# Nanobody replacements against HexR

The target is the phosphogluconate repressor HexR (RpiR family) from Gammaproteobacteria, possibly a single domain of it.

Target sequence: MNMLEKIQSRLEHLSKSERKVAEVILATPAQAIHSSIAALALEAGVSEPTVNRFCRSLETRGFPDFKLHLAQSLAHGTLYVNRQRR

Starting nanobody, numbered sequentially along the chain: QVQLVESGGGLVQAGGSLRLSCAASGSDGPILTWGWYRQAPGKQRELVAAITLSGKTYYADSVKGRFTLSRDNAKNTVYLQMNSLKPEDTAVYYCNVFSGGYYWGQGTQVTVSS

Backbone model:
């Protein structure tokens, strides 16, 4: 399960503040992989401890580890036009 | 299985305005984010604007103050109001959503003549 799928599957278990982090990451994923924890927290309107709790909720060891997994998922993700679903 | 239909592109003179629409259908779950990307010939696709389920917005620096993204949840549609258009805004504009994965529309051409 890649990081994007994991975020989706864990959404209902995240706190309201942790969902704000998830939503910002999913809306601006390229920016997120280059952000400091402080910048992401500010963008999401949450505290840095909230970002760390989000990362741990996704079974990562913290924000640097989360960013590595996210970057790997984005490198294997598709950014071209999707005309059809199976 | 999300299908996205963009509309509203076209040819406009510099300084003019256009409004793009993107309607989503076929979603089995919530749409968590909506975005507009653009790609000019020979360039990489870039994020122009995005809005989250909670209403947080993002705009690329090159469009801040000129473009406004809005969402109509009842119609499952987002709009990109593009004002003060410049020739460098010429591109194919793609709607994008995240709902269990990223889904893309087919794109709509925007051409801004000088």
């Amino acid at each position: 399960m890649n990081m994007l799928e994991k975020i989706q599957s864990r959404l209902e278990h995240l706190s309201k503040s942790e969902r704000k982090v998830a939503e910002v990451i999913l809306a601006t994923p390229a920016q997120a992989i280059h952000s400091s924890i402080a910048a992401l927290a500010l963008e999401a309107g949450v505290s840095e401890p909230t970002v760390n709790r989000f990362c741990r909720s996704l079974e990562t060891r913290g924000f640097p580890d989360f960013k590595l997994h996210l970057a790997q998922s984005l490198a294997h993700g598709t950014l071209y036009v999707n005309r059809q679903r199976r | 299985q999300v299908q996205l239909v963009e509309s509203g592109g076209g040819l406009v003179q510099a300084g003019g305005s256009l409004r793009l629409s993107c309607a989503a259908s076929g979603s089995d779950g919530p749409i968590l984010t909506w975005g507009w990307y653009r790609q000019a010939p020979g360039k990489q696709r870039e994020l122009v604007a995005a809005i989250t389920l909670s209403g947080k917005t993002y705009y690329a620096d090159s469009v801040k103050g000129r473009f406004t993204l809005s969402r109509d949840n009842a119609k499952n549609t987002v709009y990109l109001q593009m004002n003060s258009l410049k020739p460098e805004d010429t591109a194919v504009y793609y709607c994008n959503v995240f709902s269990g994965g990223y889904y893309w529309g087919q794109g709509t051409q925007v051409t801004v003549s000088s």

All structures and binding effects here are computed, so treat them as plausible estimates rather than measurements.

## Candidate 1: T33M, S54K, K56Y

Problem. Binder T33 in CDR1 rests against target L26 and A27. In CDR2, S54 hydrogen-bonds to target E23, and K56 to the backbone of target E43. What does replacing all three do?

Solution. Predicted binding is far weaker, with no reliable pose. Lost hydrogen bonds or crowding by methionine could be responsible.

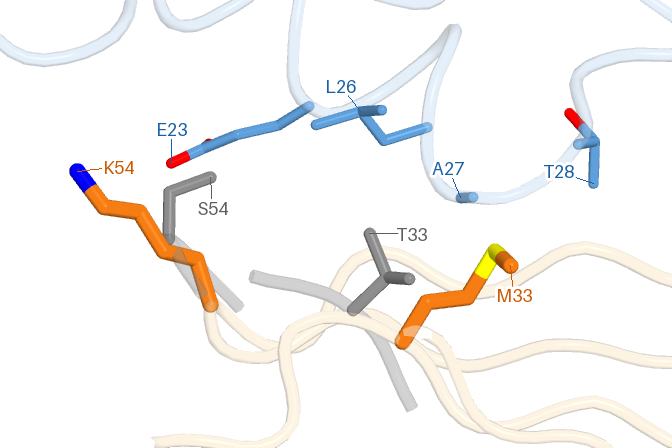
T33M and S54K near target E23, L26 and A27, with old side chains gray, new ones orange and target residues blue. The close-ups each come from a single predicted structure, whose polar contacts are dashed; the text goes by what most predictions agree on, which may be fewer bonds.

## Candidate 2: L32F, T52A

Problem. Binder L32 contacts target L11, and T52 lies against target E23. How does enlarging one and shrinking the other fare?

Solution. The pair comes out far behind in the prediction, without a dependable placement. Phenylalanine may be too bulky, or alanine too short.

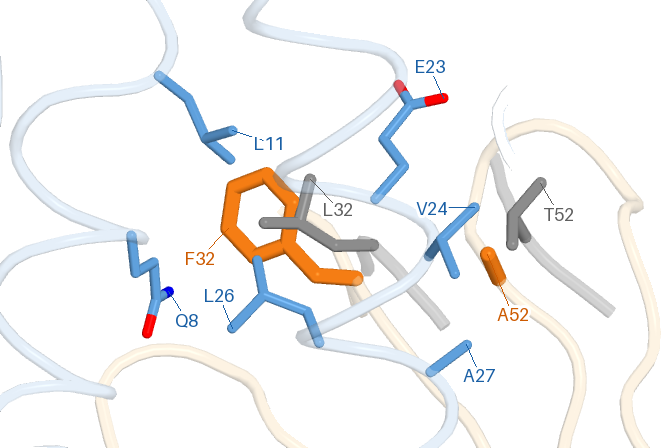
L32F and T52A near target L11 and E23.

## Candidate 3: Y102K, Y103V

Problem. In CDR3, binder Y102 touches target L4 and hydrogen-bonds to the target's L26 backbone, while Y103 grazes target N82. What happens without these rings?

Solution. The change is predicted to destabilize the complex greatly, leaving the pose uncertain. Y102 has more contacts to lose, making it the likelier cause.

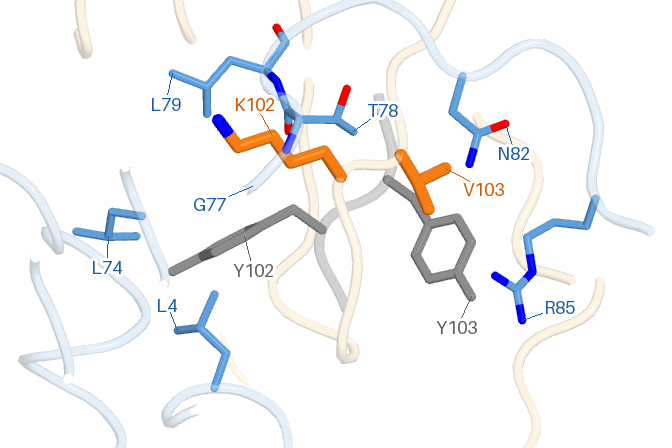
Y102K and Y103V, overlaid on the parent pose, near target L4 and N82.

## Candidate 4: T33V, L53R

Problem. Binder T33 sits against target L26 and A27, and L53 brushes target E23. What do valine and arginine bring?

Solution. Predicted binding is stronger, and this becomes the parent sequence. V33 keeps both contacts, while R53 still only brushes E23. Valine matches threonine's shape without the hydroxyl, which may suit these nonpolar neighbors. Arginine could also help by complementing nearby negative charge.

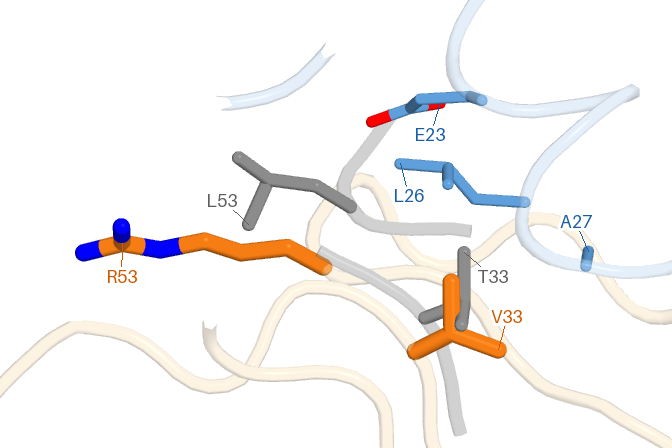
T33V and L53R with target E23, L26 and A27.

## Candidate 5: S54D, S99A

Problem. Binder S54 hydrogen-bonds to target E23, and S99 in CDR3 skims target Q8. How do aspartate and alanine compare?

Solution. They are computed to be unfavorable, so the parent sequence stays. A99 still skims Q8, but D54 trades the hydrogen bond for a negative charge beside E23. Repulsion is the likely cost.

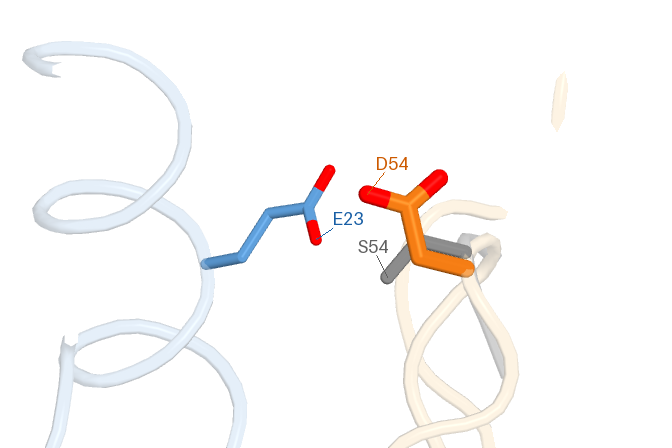
S54D beside target E23.

## Candidate 6: T52V, G101R

Problem. Binder T52 now both touches and hydrogen-bonds to target E23, while G101 has no lasting target contact. What follows from replacing them?

Solution. The pair is predicted to stabilize the complex and is carried forward. V52 stays against E23 without the hydrogen bond, R101 finds no steady partner, and binder W104 loses contact with target N82. These contacts do not explain the gain.

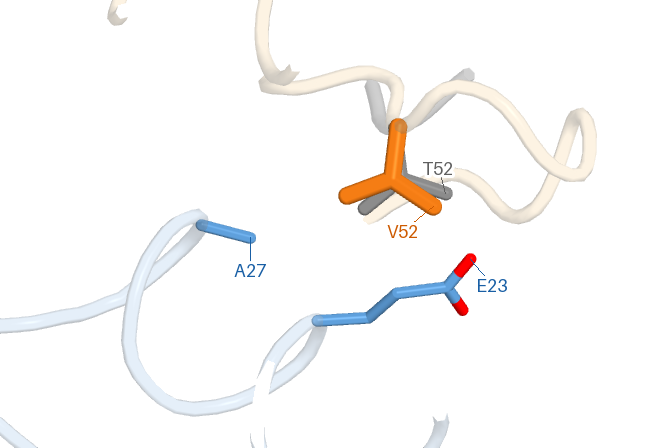
T52V near target E23 and A27.

## Candidate 7: S99G, Y102E

Problem. Binder S99 lightly touches target Q8. Y102 lies against target L4 and P29 and bonds to the L26 backbone. What is the effect of glycine and glutamate?

Solution. Predicted binding is much weaker, and no trustworthy pose emerges. Glutamate probably suits tyrosine's nonpolar surroundings poorly, and glycine may loosen the loop.

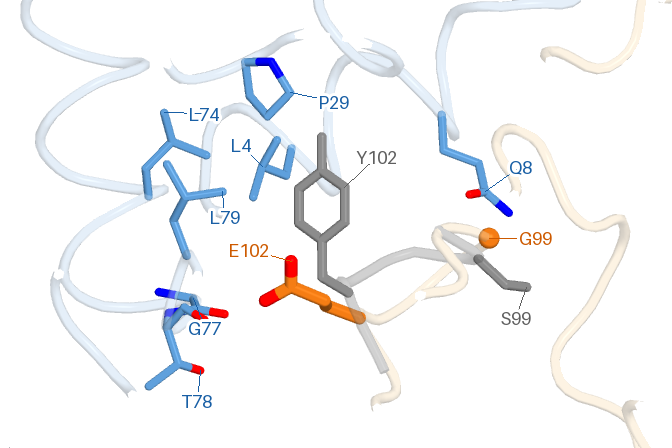
Y102E and S99G, overlaid on the parent pose, near target L4, Q8 and P29.

## Candidate 8: L32V, G100R

Problem. Binder L32 contacts target Q8 and L11, and the backbone of G100 hydrogen-bonds to Q8. How does this candidate compare?

Solution. It comes out behind in the prediction. V32 reaches only L11, and R100 loses the hydrogen bond, merely grazing target E5 and Q8. Binder S99 gains a backbone bond to Q8, apparently too little compensation.

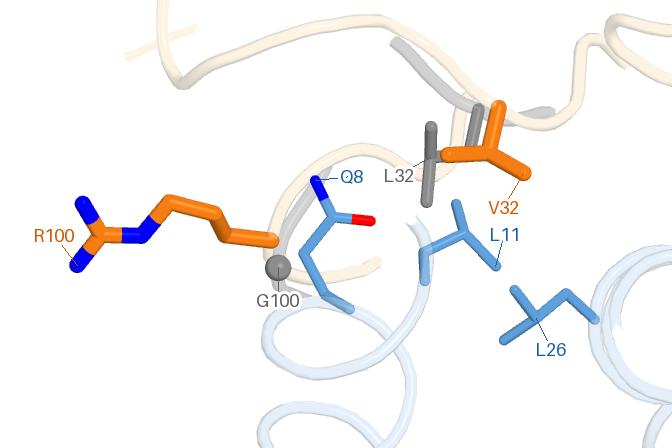
L32V and G100R near target Q8, L11 and L26.

## Candidate 9: V33A, K56R, S99D

Problem. Binder V33 meets target L26 and A27, K56 bonds to the target's E43 backbone, and S99 grazes target Q8. What do these three replacements do?

Solution. Together they are computed to be highly unfavorable, with no credible placement. Arginine preserves lysine's charge, so suspicion falls more on alanine's smaller surface or aspartate's added charge.

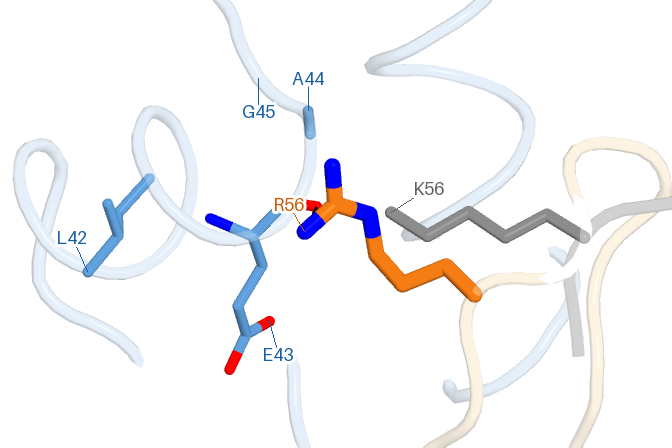
K56R near target E43 and A44.

## Candidate 10: G29L, S99A

Problem. Binder G29 in CDR1 has no steady target partner, and S99 just reaches target Q8. What changes with leucine and alanine?

Solution. Predicted binding is about the same, and the parent sequence stays. L29 settles against Q8, which A99 still grazes. Binder P30 and S54 gain backbone hydrogen bonds to target Q8 and E23, respectively, and R53 forms a salt bridge with target E12. Extra contacts evidently need not improve a prediction.

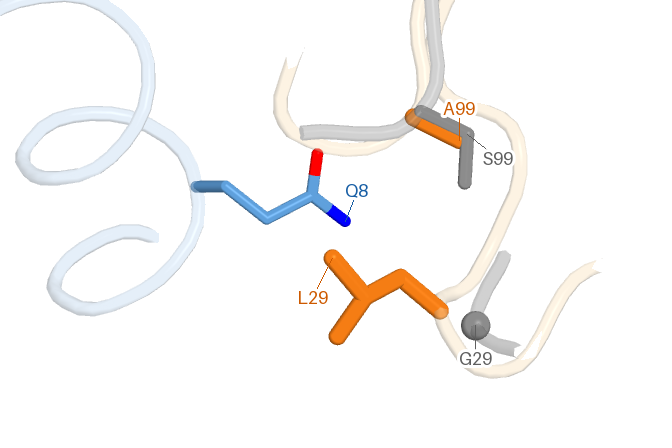
G29L and S99A around target Q8.

## Candidate 11: A50F, F98L, Y102I

Problem. Binder A50 touches target A27, and F98 covers target L4, Q8 and L26. Y102 contacts target L4, P29 and the L26 backbone. How does rearranging this bulk fare?

Solution. It is predicted to destabilize the complex severely, and the pose is unresolved. F50 may crowd A27, while the aliphatic replacements lack the rings' broad faces and tyrosine's hydroxyl.

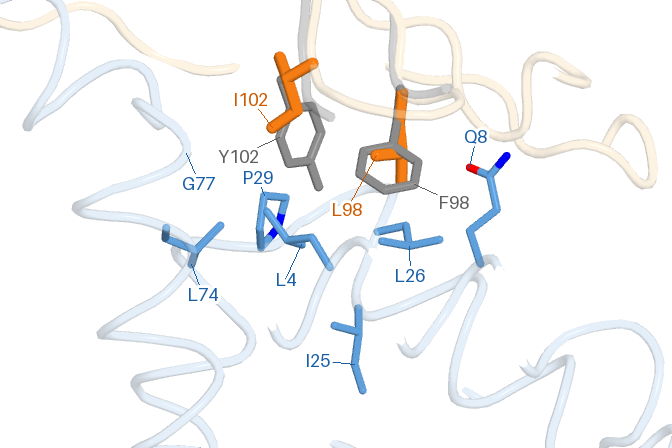
Y102I and F98L, overlaid on the parent pose, near target L4, Q8, L26 and P29.

## Candidate 12: K56R, S99A

Problem. Binder K56 bonds to the target's E43 backbone, and S99 skims target Q8. What do these conservative replacements do?

Solution. The candidate comes out level in the prediction and is not kept. R56 retains the bond and adds a salt bridge with E43, A99 still skims Q8, and binder Y102 and W104 gain contacts with target T78. Arginine therefore seems tolerated, pointing to V33A or S99D in candidate 9.

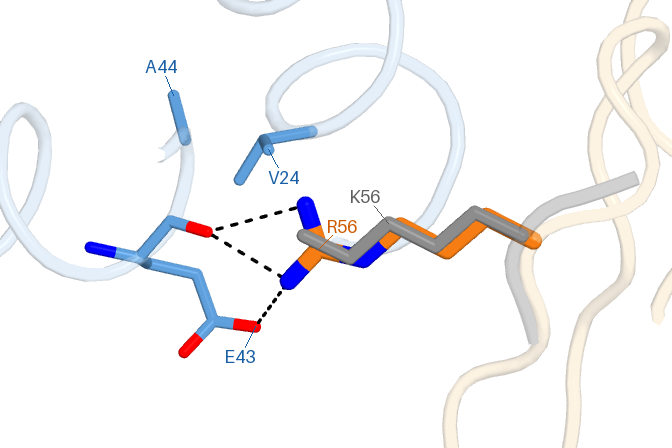
K56R with target V24, E43 and A44.

## Candidate 13: V33Y, S99N

Problem. Binder V33 rests on target L26 and A27, and S99 brushes target Q8. What happens when both grow?

Solution. Predicted binding is far weaker, with no convincing pose. Methionine, alanine and tyrosine at 33 all accompany large losses, suggesting a valine-sized space, though none is tested alone.

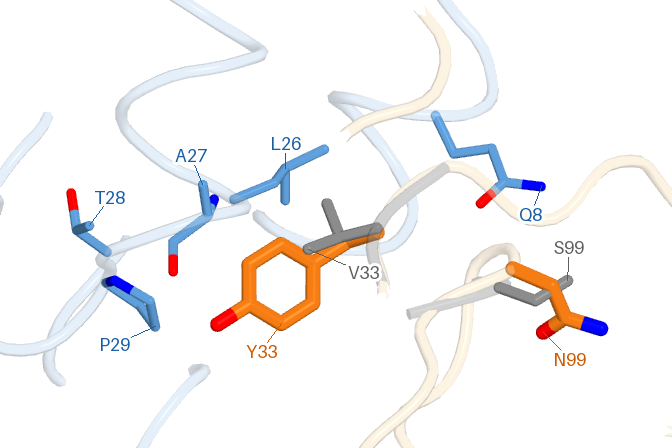
V33Y and S99N, overlaid on the parent pose, near target Q8, L26 and A27.

## Candidate 14: G29L, W34R, Y58F

Problem. Binder G29 and W34 make no persistent target contact, while Y58 in CDR2 lies across target V24, A27 and T28. How does this combination fare?

Solution. It comes out ahead in the prediction and becomes the parent sequence. F58 keeps those contacts and adds target E43, L29 meets target Q8, and R34 has no steady partner. Binder P30 and S54 gain backbone bonds to target Q8 and E23. G29L brought those bonds without benefit in candidate 10, so Y58F or W34R may matter more. Losing a hydroxyl could suit the largely nonpolar patch under F58.

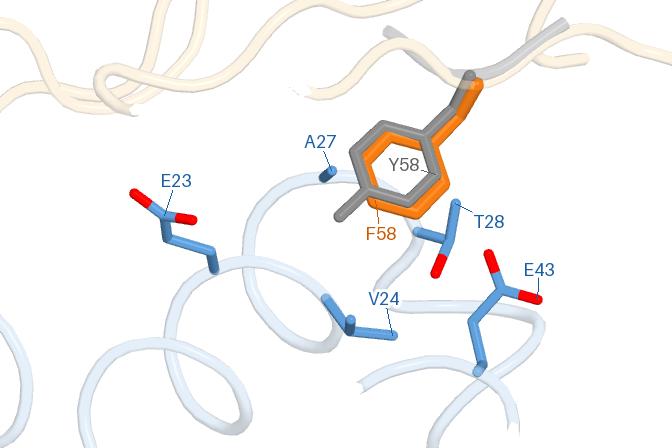
Y58F with target V24, A27, T28 and E43.

## Candidate 15: V52R, F98L

Problem. Binder V52 touches target E23, and F98 spans target L4, Q8 and L26. What do arginine and leucine do here?

Solution. The pair is computed to be strongly unfavorable and cannot be placed reliably. Arginine may be too large despite complementing E23's charge, and F98L again accompanies a large loss.

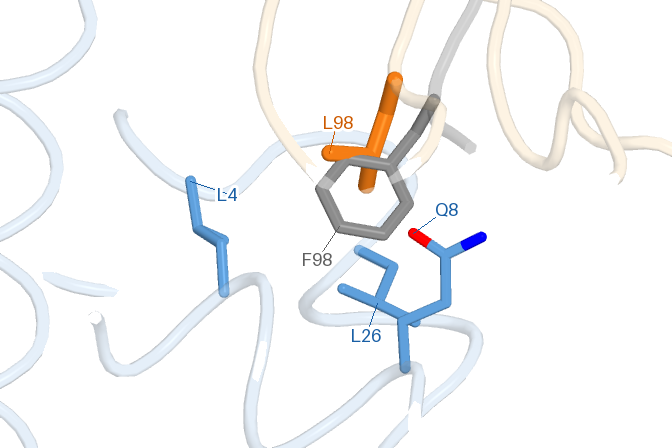
F98L near target L4, Q8 and L26.

## Candidate 16: F58W, Y102K

Problem. Binder F58 contacts target V24, A27, T28 and E43. Y102 meets target L4 and P29 and bonds to the L26 backbone. How do tryptophan and lysine compare?

Solution. Predicted binding is much weaker. W58 keeps its contacts and adds a hydrogen bond to E43, but K102 only grazes L4, and binder S54 loses its backbone bond to target E23. Losing tyrosine probably dominates, since every replacement tried at 102 accompanies a large loss.

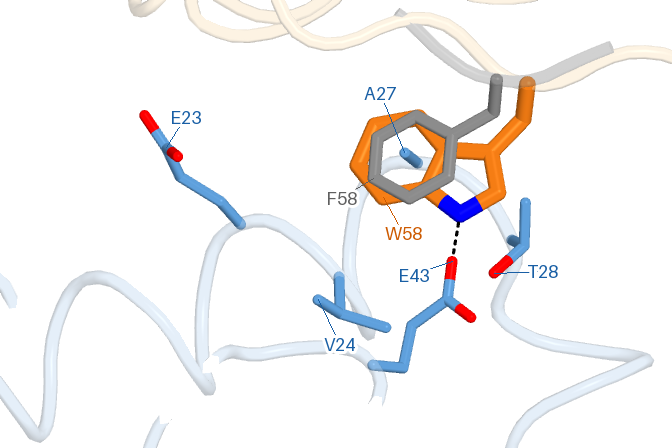
F58W with target V24, A27, T28 and E43.

## The resulting design

Candidate 14 is the overall best, carrying G29L, T33V, W34R, T52V, L53R, Y58F and G101R. It comes out far ahead of the start in the prediction, with a confidently modelled interface.

Final sequence: QVQLVESGGGLVQAGGSLRLSCAASGSDLPILVRGWYRQAPGKQRELVAAIVRSGKTFYADSVKGRFTLSRDNAKNTVYLQMNSLKPEDTAVYYCNVFSGRYYWGQGTQVTVSS

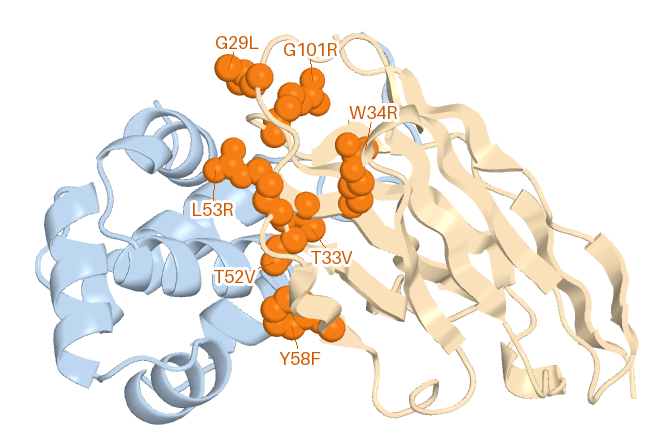
The final complex, with the target pale blue, the binder pale orange and changed side chains as orange spheres.

## What this target wants

Because replacements come in groups, these preferences are inferences. The predictions favor aromatic residues at binder 98 and 102, covering target L4 and L26, with tyrosine at 102 also bonding to the L26 backbone. They favor valine at binder 33 and 52, phenylalanine at 58 over target V24, A27 and T28, and leucine at 32 against target L11.

Among polar contacts, the predictions favor binder S54 at target E23, lysine or arginine at 56 near target E43, and G100's backbone bond to target Q8. Binder R53 can pair with target E12. They disfavor negative charge beside E23, large size changes at binder 33 or 52, and removing the rings at 98 or 102.